Client: How does a binder grip a surface where a few greasy side chains sit among histidines, glutamines and charged groups? The target is a bacterial PadR N-terminal domain-containing transcription regulator, and the binder is an 80-residue minibinder.

Target sequence: MSHKNNPKRFALNMSAAQFTKFYIMHLLQIHQPMISEHFKTEFKQLTKNWIPAPSTLLDTLHDMTEEGLLYRREDYKSHDKKRQKVYWYYLTDKGKEEFDVLKKRYKILFEEQLQILQQIMKDVYK

Starting binder: GITQEEARKRILEEIEKLLPEFKEALKNSPASKEDILMEFLKKFASFQEKVAAKVPNPEDFSYLNGELYYEFYRKAKALM

Folding the sequences together gives this model.
């Protein structure tokens, strides 16, 4: 069961959903609470232009909340009579614990990917 | 009490006051950049709490206050 990440797999990539979950946890342990628009902004800044698909982001936030990794509270944008509901997300203690586990696992994955990319650069480019 | 507009103004002014202090702390403190950021986030949040307490309907200010906290975080992060 714990033997999922084969170090010899070429081009080990996380799914968008897995990366989205991982980075959300990182962001919240630094700064909370956050709303979905803040996560979009942070993904765009990190990757320069990429954000998760809207359905991927919202599904990820929903699933993490259902798993008890996040807590959310309702709030409203007060603007005239338009009360638009928004959720502020917080990382729970369970979420902090899971993030610590994922950090160790994904560090190995990221290091393997960097080594592969470095080798490609050496082999194809000088 | 104060209006939401006056509360927003005071909080924006505090952002402008704290950012140079944060930048100076990054240069002079032996603490990690992340620890310094967390210290200043707490300092700013404490100021926001005091100002928000003066608004007659704090629930109506909650969203804007949250956005101001994120704005400070973004501006502070940009100096790191």
């Amino acid at each position: 069961m714990s033997h999922k990440n084969n170090p010899k797999r070429f081009a080990l990539n996380m799914s968008a959903a897995q990366f989205t979950k991982f980075y959300i946890m990182h962001l919240l342990q630094i700064h909370q609470p956050m709303i979905s628009e803040h996560f979009k902004t942070e993904f765009k800044q990190l990757t320069k232009n990429w954000i998760p698909a809207p359905s991927t982001l919202l599904d990820t936030l929903h699933d993490m909340t259902e798993e008890g990794l996040l807590y959310r509270r309702e709030d409203y944008k007060s603007h005239d009579k338009k009360r638009q509901k928004v959720y502020w997300y917080y990382l729970t203690d369970k979420g902090k614990e899971e993030f610590d586990v994922l950090k160790k696992r994904y560090k190995i994955l990221f290091e393997e990917q960097l080594q592969i990319l470095q080798q490609i650069m050496k082999d194809v480019y000088k | 009490g104060i209006t939401q507009e006056e509360a927003r103004k005071r909080i924006l002014e505090e952002i402008e006051k704290l950012l140079p202090e944060f930048k100076e702390a990054l240069k002079n403190s032996p603490a990690s950049k992340e620890d310094i950021l967390m210290e200043f986030l707490k300092k700013f949040a404490s100021f926001q709490e005091k100002v928000a307490a003066k608004v007659p309907n704090p629930e109506d200010f909650s969203y804007l206050n949250g956005e101001l906290y994120y704005e400070f975080y973004r501006k502070a992060k940009a100096l790191m």

Consultant: It must cover nonpolar surface while replacing the hydrogen bonds that buried polar groups lose with water. All structures and binding changes here are computed predictions, not measurements. Each design is built from, and compared with, the best so far, the incumbent.

Client: In the binder's third helix, Tyr70 lies against target His31, His38 and Glu42, hydrogen-bonding to the last two. Binder Arg74 forms a salt bridge with target Glu42 and a hydrogen bond with Gln45. Is binding better after Tyr70→Lys and Arg74→Asn, or not?

Consultant: Not. It's predicted to be far worse, with no reliable bound arrangement. Losing ring packing and polar partners together probably costs too much.

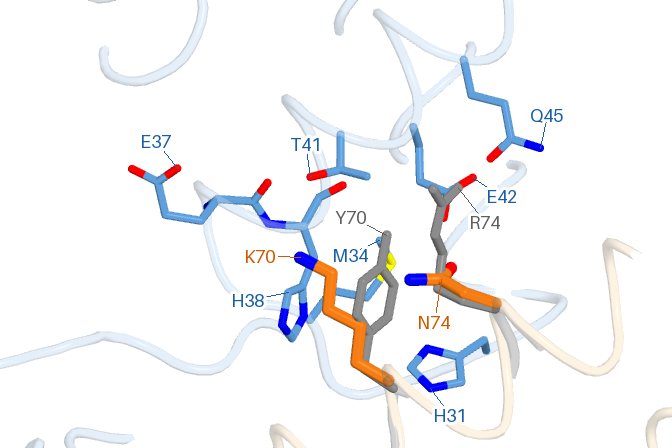
Tyr70→Lys and Arg74→Asn are overlaid on the earlier pose, with old side chains gray, new ones orange, and target residues, including His38, Glu42 and Gln45, blue. These views use one predicted model apiece and draw its polar contacts as dashes; the description keeps to bonds found in a majority of the models.

Client: On that helix, Glu59 grazes target Asp75. Binder Tyr63 makes a backbone hydrogen bond with that aspartate and nestles among target Ile35, Tyr76, Lys77, Val86 and Trp88. Do Glu59→Lys and Tyr63→Arg leave affinity intact?

Consultant: No, predicted affinity drops steeply, and no convincing complex emerges. Arginine plausibly suits that largely nonpolar patch poorly, though either substitution could contribute.

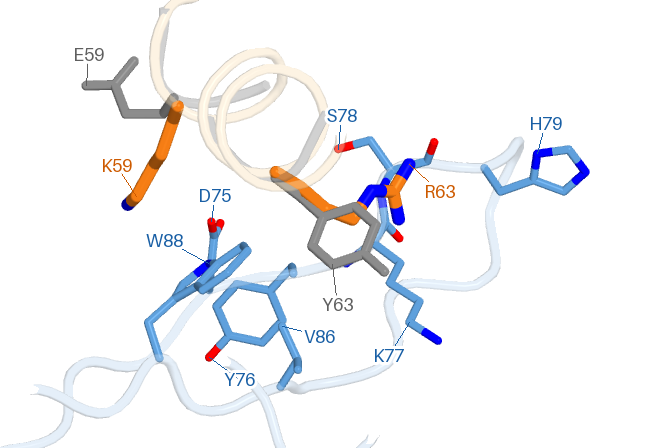
Glu59→Lys and Tyr63→Arg are overlaid on the earlier pose near target Asp75, Tyr76, Val86 and Trp88.

Client: Gly66, midway along the same helix, just brushes target Trp88. Gly66→Phe: keep or toss?

Consultant: Toss; modelled binding worsens greatly, and the binder's placement becomes uncertain. The helix probably sits too close to the target here to admit a ring.

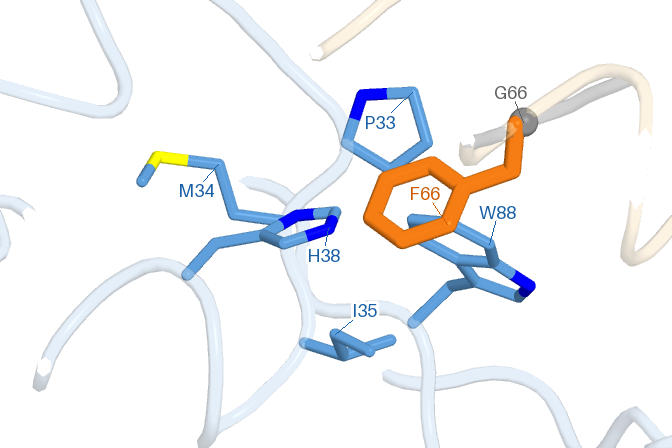
Gly66→Phe is overlaid on the earlier pose beside target Ile35, His38 and Trp88.

Client: Leu41, in the binder's second helix, skims target Ile30 and His31. Would it bind better or worse after Leu41→Asn?

Consultant: Better, by prediction, so this becomes the incumbent. Asparagine only grazes target His31, and binder Tyr70 loses its packing on that histidine. These contacts don't explain the gain.

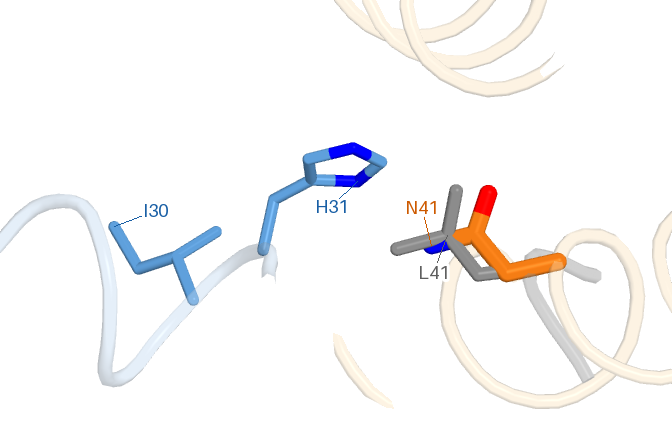
Leu41→Asn is shown beside target Ile30 and His31.

Client: Binder Tyr70 still hydrogen-bonds to target Glu42 and the His38 backbone, while binder Arg74 now only brushes target Thr41, Glu42 and Gln45. Sort Tyr70→Ala with Arg74→Ser: stronger binder, weaker binder, or no change?

Consultant: Much weaker, as modelled, with no dependable docking. Alanine cannot replace the ring or its hydroxyl, a likely cause, though serine's share is unknown.

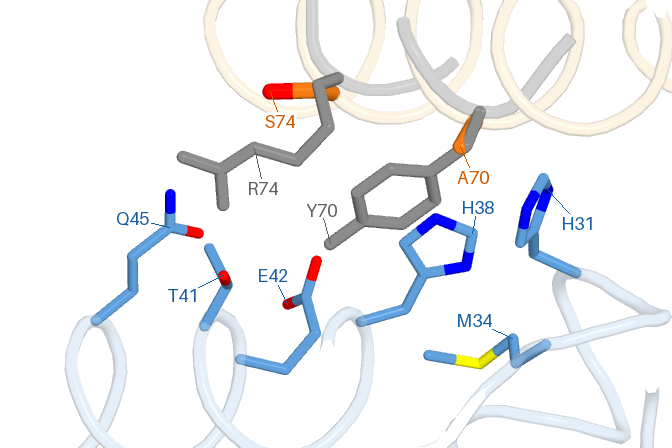
Tyr70→Ala and Arg74→Ser appear with target His38, Glu42 and Gln45.

Client: Binder Tyr63 occupies its nonpolar patch, and Tyr73, farther along the helix, rests on target Ile30 and His31. How's binding affected by Tyr63→Trp and Tyr73→Ser?

Consultant: Very negatively, in the prediction. Tryptophan retains target Asp75, Tyr76 and Lys77 but loses Ile35, Val86 and Trp88. Serine hydrogen-bonds to target His31 and the Ile30 backbone, while binder Tyr70 loses its bond to the target backbone. The new bonds apparently cannot repay the disturbed packing.

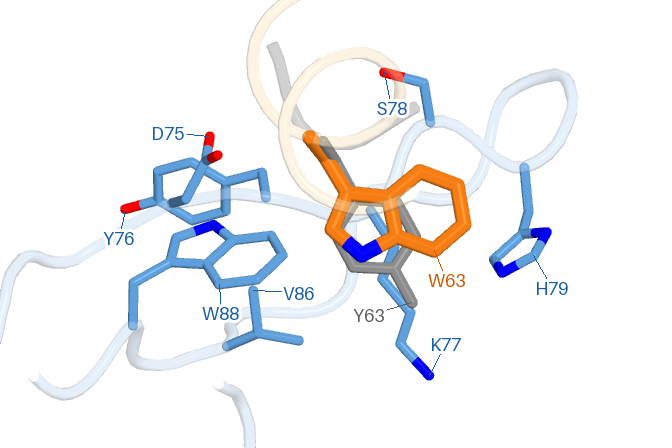
Tyr63→Trp is shown among target Asp75, Tyr76, Lys77, Val86 and Trp88.

Client: Binder Ser62, in the third helix, hydrogen-bonds to Asp75 on a target strand. Is binding better after Ser62→Lys, or not?

Consultant: Not. It's computed to be far worse, without a credible pose. Lysine could attract aspartate, but is probably too long for this spot.

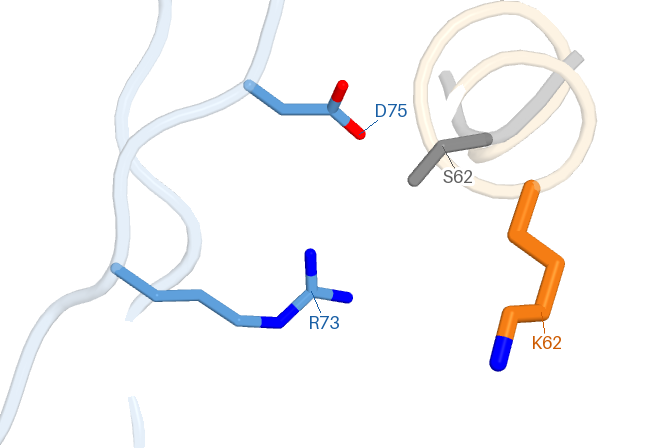
Ser62→Lys is overlaid on the earlier pose near target Arg73 and Asp75.

Client: Binder Tyr73 leans on target Ile30 and His31, and binder Arg74 remains loosely engaged. Do Tyr73→Asn and Arg74→Tyr leave affinity intact?

Consultant: No, expected affinity drops. The new tyrosine meets target Thr41 and Glu42 and hydrogen-bonds to Gln45, but asparagine holds only target His31, which binder Tyr69 releases. The lost packing may outweigh the additions.

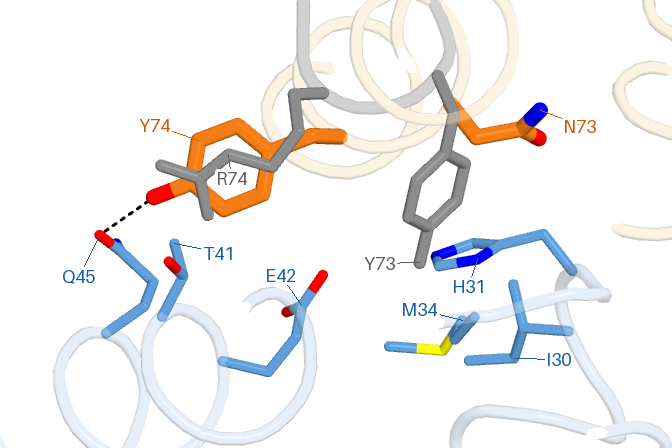
Tyr73→Asn and Arg74→Tyr appear with target Ile30, His31, Glu42 and Gln45.

Client: From those same contacts, Tyr73→Gly with Arg74→Pro: keep or toss?

Consultant: Toss; predicted binding worsens sharply, leaving no trustworthy complex. Besides removing a ring, this puts two poor helix formers side by side, probably destabilizing the binder's third helix.

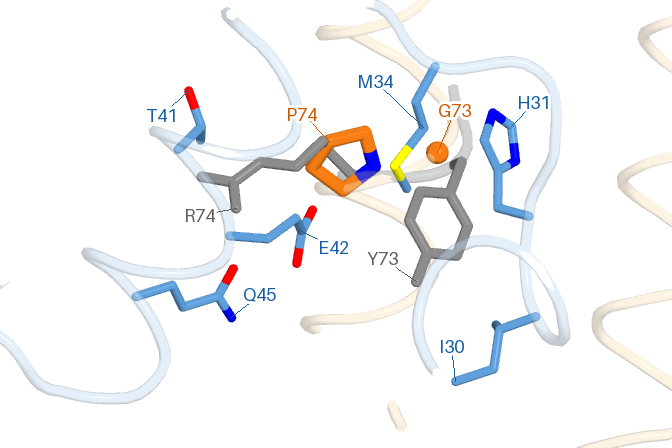
Tyr73→Gly and Arg74→Pro are overlaid on the earlier pose near target Ile30, His31 and Glu42.

Client: Binder Ser62 engages target Asp75, and binder Tyr70 engages target His38 and Glu42. Would binding be better or worse after Ser62→Lys and Tyr70→Asn?

Consultant: Far worse, the model suggests, with no settled placement. The lysine alone already does that, so we learn little about asparagine.

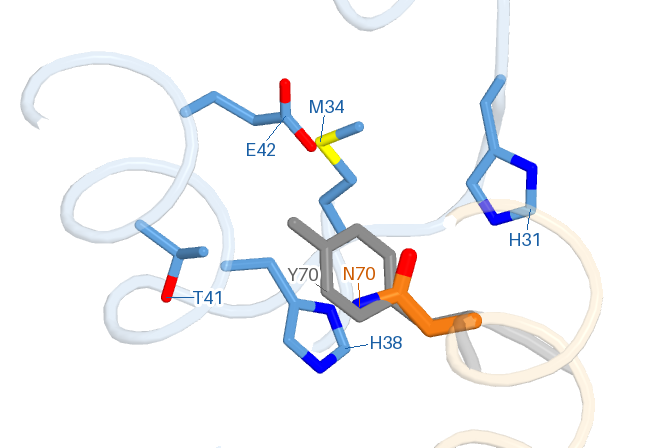
Tyr70→Asn is overlaid on the earlier pose beside target His38 and Glu42.

Client: Met38, in the incumbent's second helix, has no consistent target contact. Which bin for Met38→Lys: stronger, weaker, or no change?

Consultant: No appreciable change is predicted, so the incumbent stays. Lysine merely skims target Gln29 and Ile30, presumably too lightly to matter.

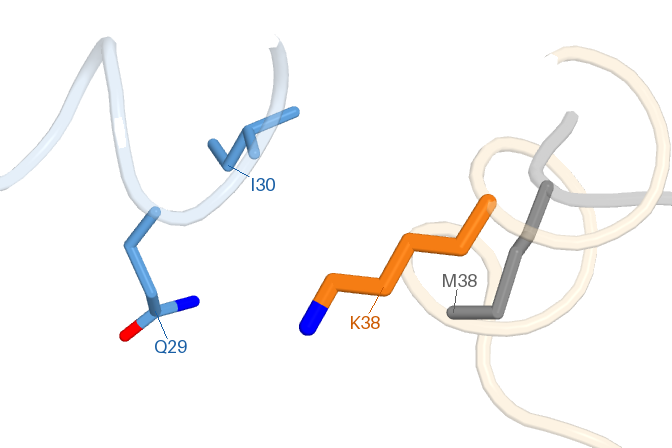
Met38→Lys is shown beside target Gln29 and Ile30.

Client: Binder Asn41 grazes target His31, and binder Arg74 brushes target Thr41, Glu42 and Gln45. How's binding affected by Asn41→Ser and Arg74→Leu?

Consultant: It isn't, really, in the model, and neither is retained. Serine makes no lasting contact, leucine brushes what arginine did, and binder Lys77 gains a hydrogen bond to target Gln45. Arginine's charge seems dispensable here.

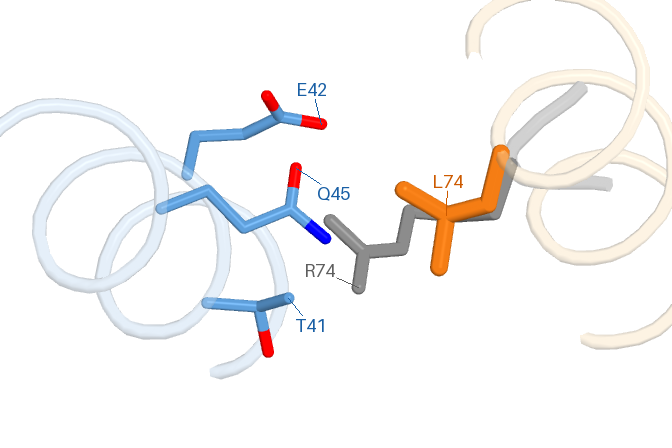
Arg74→Leu appears with target Thr41, Glu42 and Gln45.

Client: Binder Glu67, in the third helix, lies against target His38 and hydrogen-bonds to it; binder Asn41 still grazes target His31. Do Asn41→Glu and Glu67→His leave affinity intact?

Consultant: No, computed affinity falls heavily, and the pose is unresolved. Histidine may fit poorly against its target counterpart, or the new glutamate may be unwelcome.

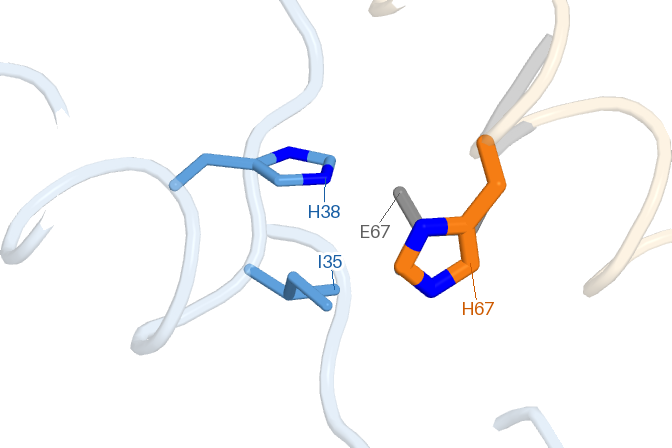
Glu67→His is overlaid on the earlier pose near target Ile35 and His38.

Client: Binder Tyr69, also in the third helix, rests against target His31, while binder Arg74 has only glancing contacts. Tyr69→Gly with Arg74→Gln: keep or toss?

Consultant: Keep; predicted binding improves, and both join Asn41 in the incumbent. Glutamine hydrogen-bonds to target Glu42 and Gln45, glycine scarcely reaches target His31, and binder Glu34, Leu37 and Met38 settle onto target Ile30. Removing the ring may let the second helix approach, but neither substitution can take sole credit.

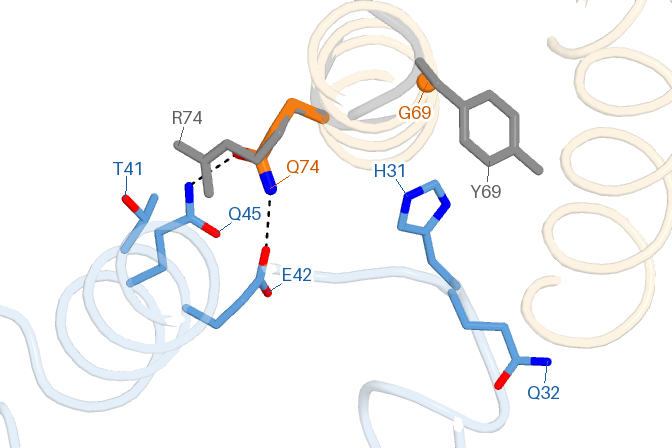
Tyr69→Gly and Arg74→Gln appear with target His31, Glu42 and Gln45.

Client: With binder Leu37 and Met38 now against target Ile30, would binding be better or worse after Leu37→Phe and Met38→Phe?

Consultant: Worse, by prediction. Binder Phe37 keeps that contact, but Phe38 hardly reaches it. Target Ile30 also loses packing from binder Glu34 and a backbone hydrogen bond that binder Asn41 makes in the incumbent. The rings may prop the helix away.

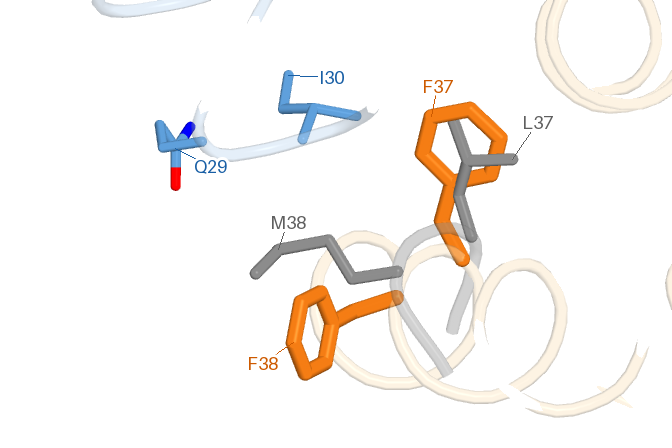
Leu37→Phe and Met38→Phe are shown beside target Gln29 and Ile30.

Client: Binder Glu34 touches target Ile30 and hydrogen-bonds to Gln29; binder Glu67 bonds to target His38. Sort Glu34→Leu with Glu67→Met: stronger, weaker, or no change?

Consultant: Essentially no change, as computed, so the incumbent stands. Both hydrogen bonds go, but leucine contacts target Ile30 and methionine reaches target Trp88. Nonpolar packing plausibly compensates.

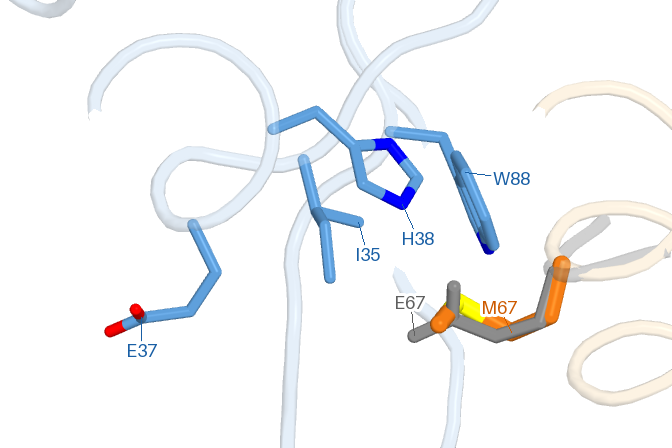
Glu67→Met appears with target Ile35, His38 and Trp88.

Client: Binder Ser62 now hydrogen-bonds to target Arg73 and Asp75, and binder Gln74 to target Glu42 and Gln45. How's binding affected by Ser62→Ala and Gln74→Arg?

Consultant: Negatively, the model predicts. Arginine forms a salt bridge with target Glu42 and bonds to Gln45, but binder Lys77 loses its own bond to that glutamine. Alanine only grazes target Asp75. The missing hydroxyl is a likely cost, though arginine may contribute.

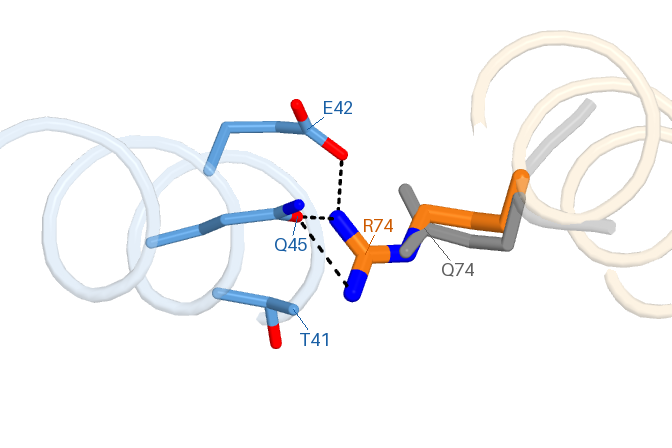
Gln74→Arg is shown with target Thr41, Glu42 and Gln45.

Client: In the binder's second helix, Met38 rests on target Ile30, while binder Phe44 has no regular target contact. Is binding better after Met38→Lys and Phe44→Met, or not?

Consultant: Better, yes, in the prediction, and both are kept. Lysine lies along target Gln29 and Ile30 and hydrogen-bonds to Gln29; binder Met44 stays off the interface. Lysine's earlier neutral showing suggests it needs this helix seated against the target, although Met44 could be helping indirectly.

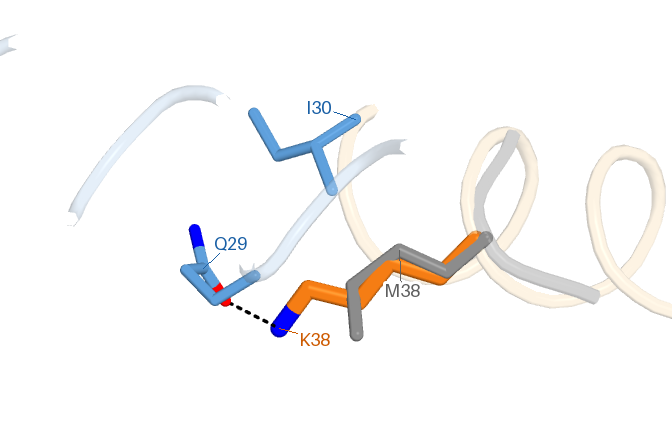
Met38→Lys appears beside target Gln29 and Ile30.

Client: Which design ranks highest overall?

Consultant: The one combining Met38→Lys, Leu41→Asn, Phe44→Met, Tyr69→Gly and Arg74→Gln. It is predicted to bind far better than the start, with a confidently modelled interface.

Its sequence: GITQEEARKRILEEIEKLLPEFKEALKNSPASKEDILKEFNKKMASFQEKVAAKVPNPEDFSYLNGELGYEFYQKAKALM

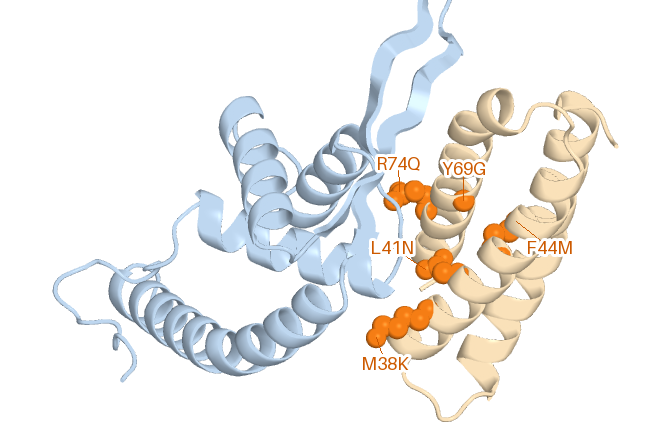
The whole final complex shows the target in pale blue, the binder in pale orange, and side chains differing from the start as orange spheres.

Client: So what does this target want from a binder?

Consultant: The predictions favor a helix carrying three tyrosines: Tyr63 against the target's strands, Tyr70 against target His38 and Glu42, and binder Tyr73 over target Ile30, His31 and Met34. Polar partners flank them, with binder Ser62 serving target Arg73 and Asp75, and binder Gln74 and Lys77 serving target Glu42 and Gln45. Binder position 67 seems to accept either hydrogen-bonding glutamate or flexible methionine.

On the binder's second helix, they favor Glu34, Leu37, Lys38 and Asn41, which together cover target Ile30 and hydrogen-bond around it, perhaps helped by glycine at binder position 69. They disfavor lysine at binder position 62 and a ring at 66. Less certainly, because these substitutions come paired, they argue against replacing the three tyrosines, putting rings at 37 and 38, or introducing histidine at 67 or proline at 74.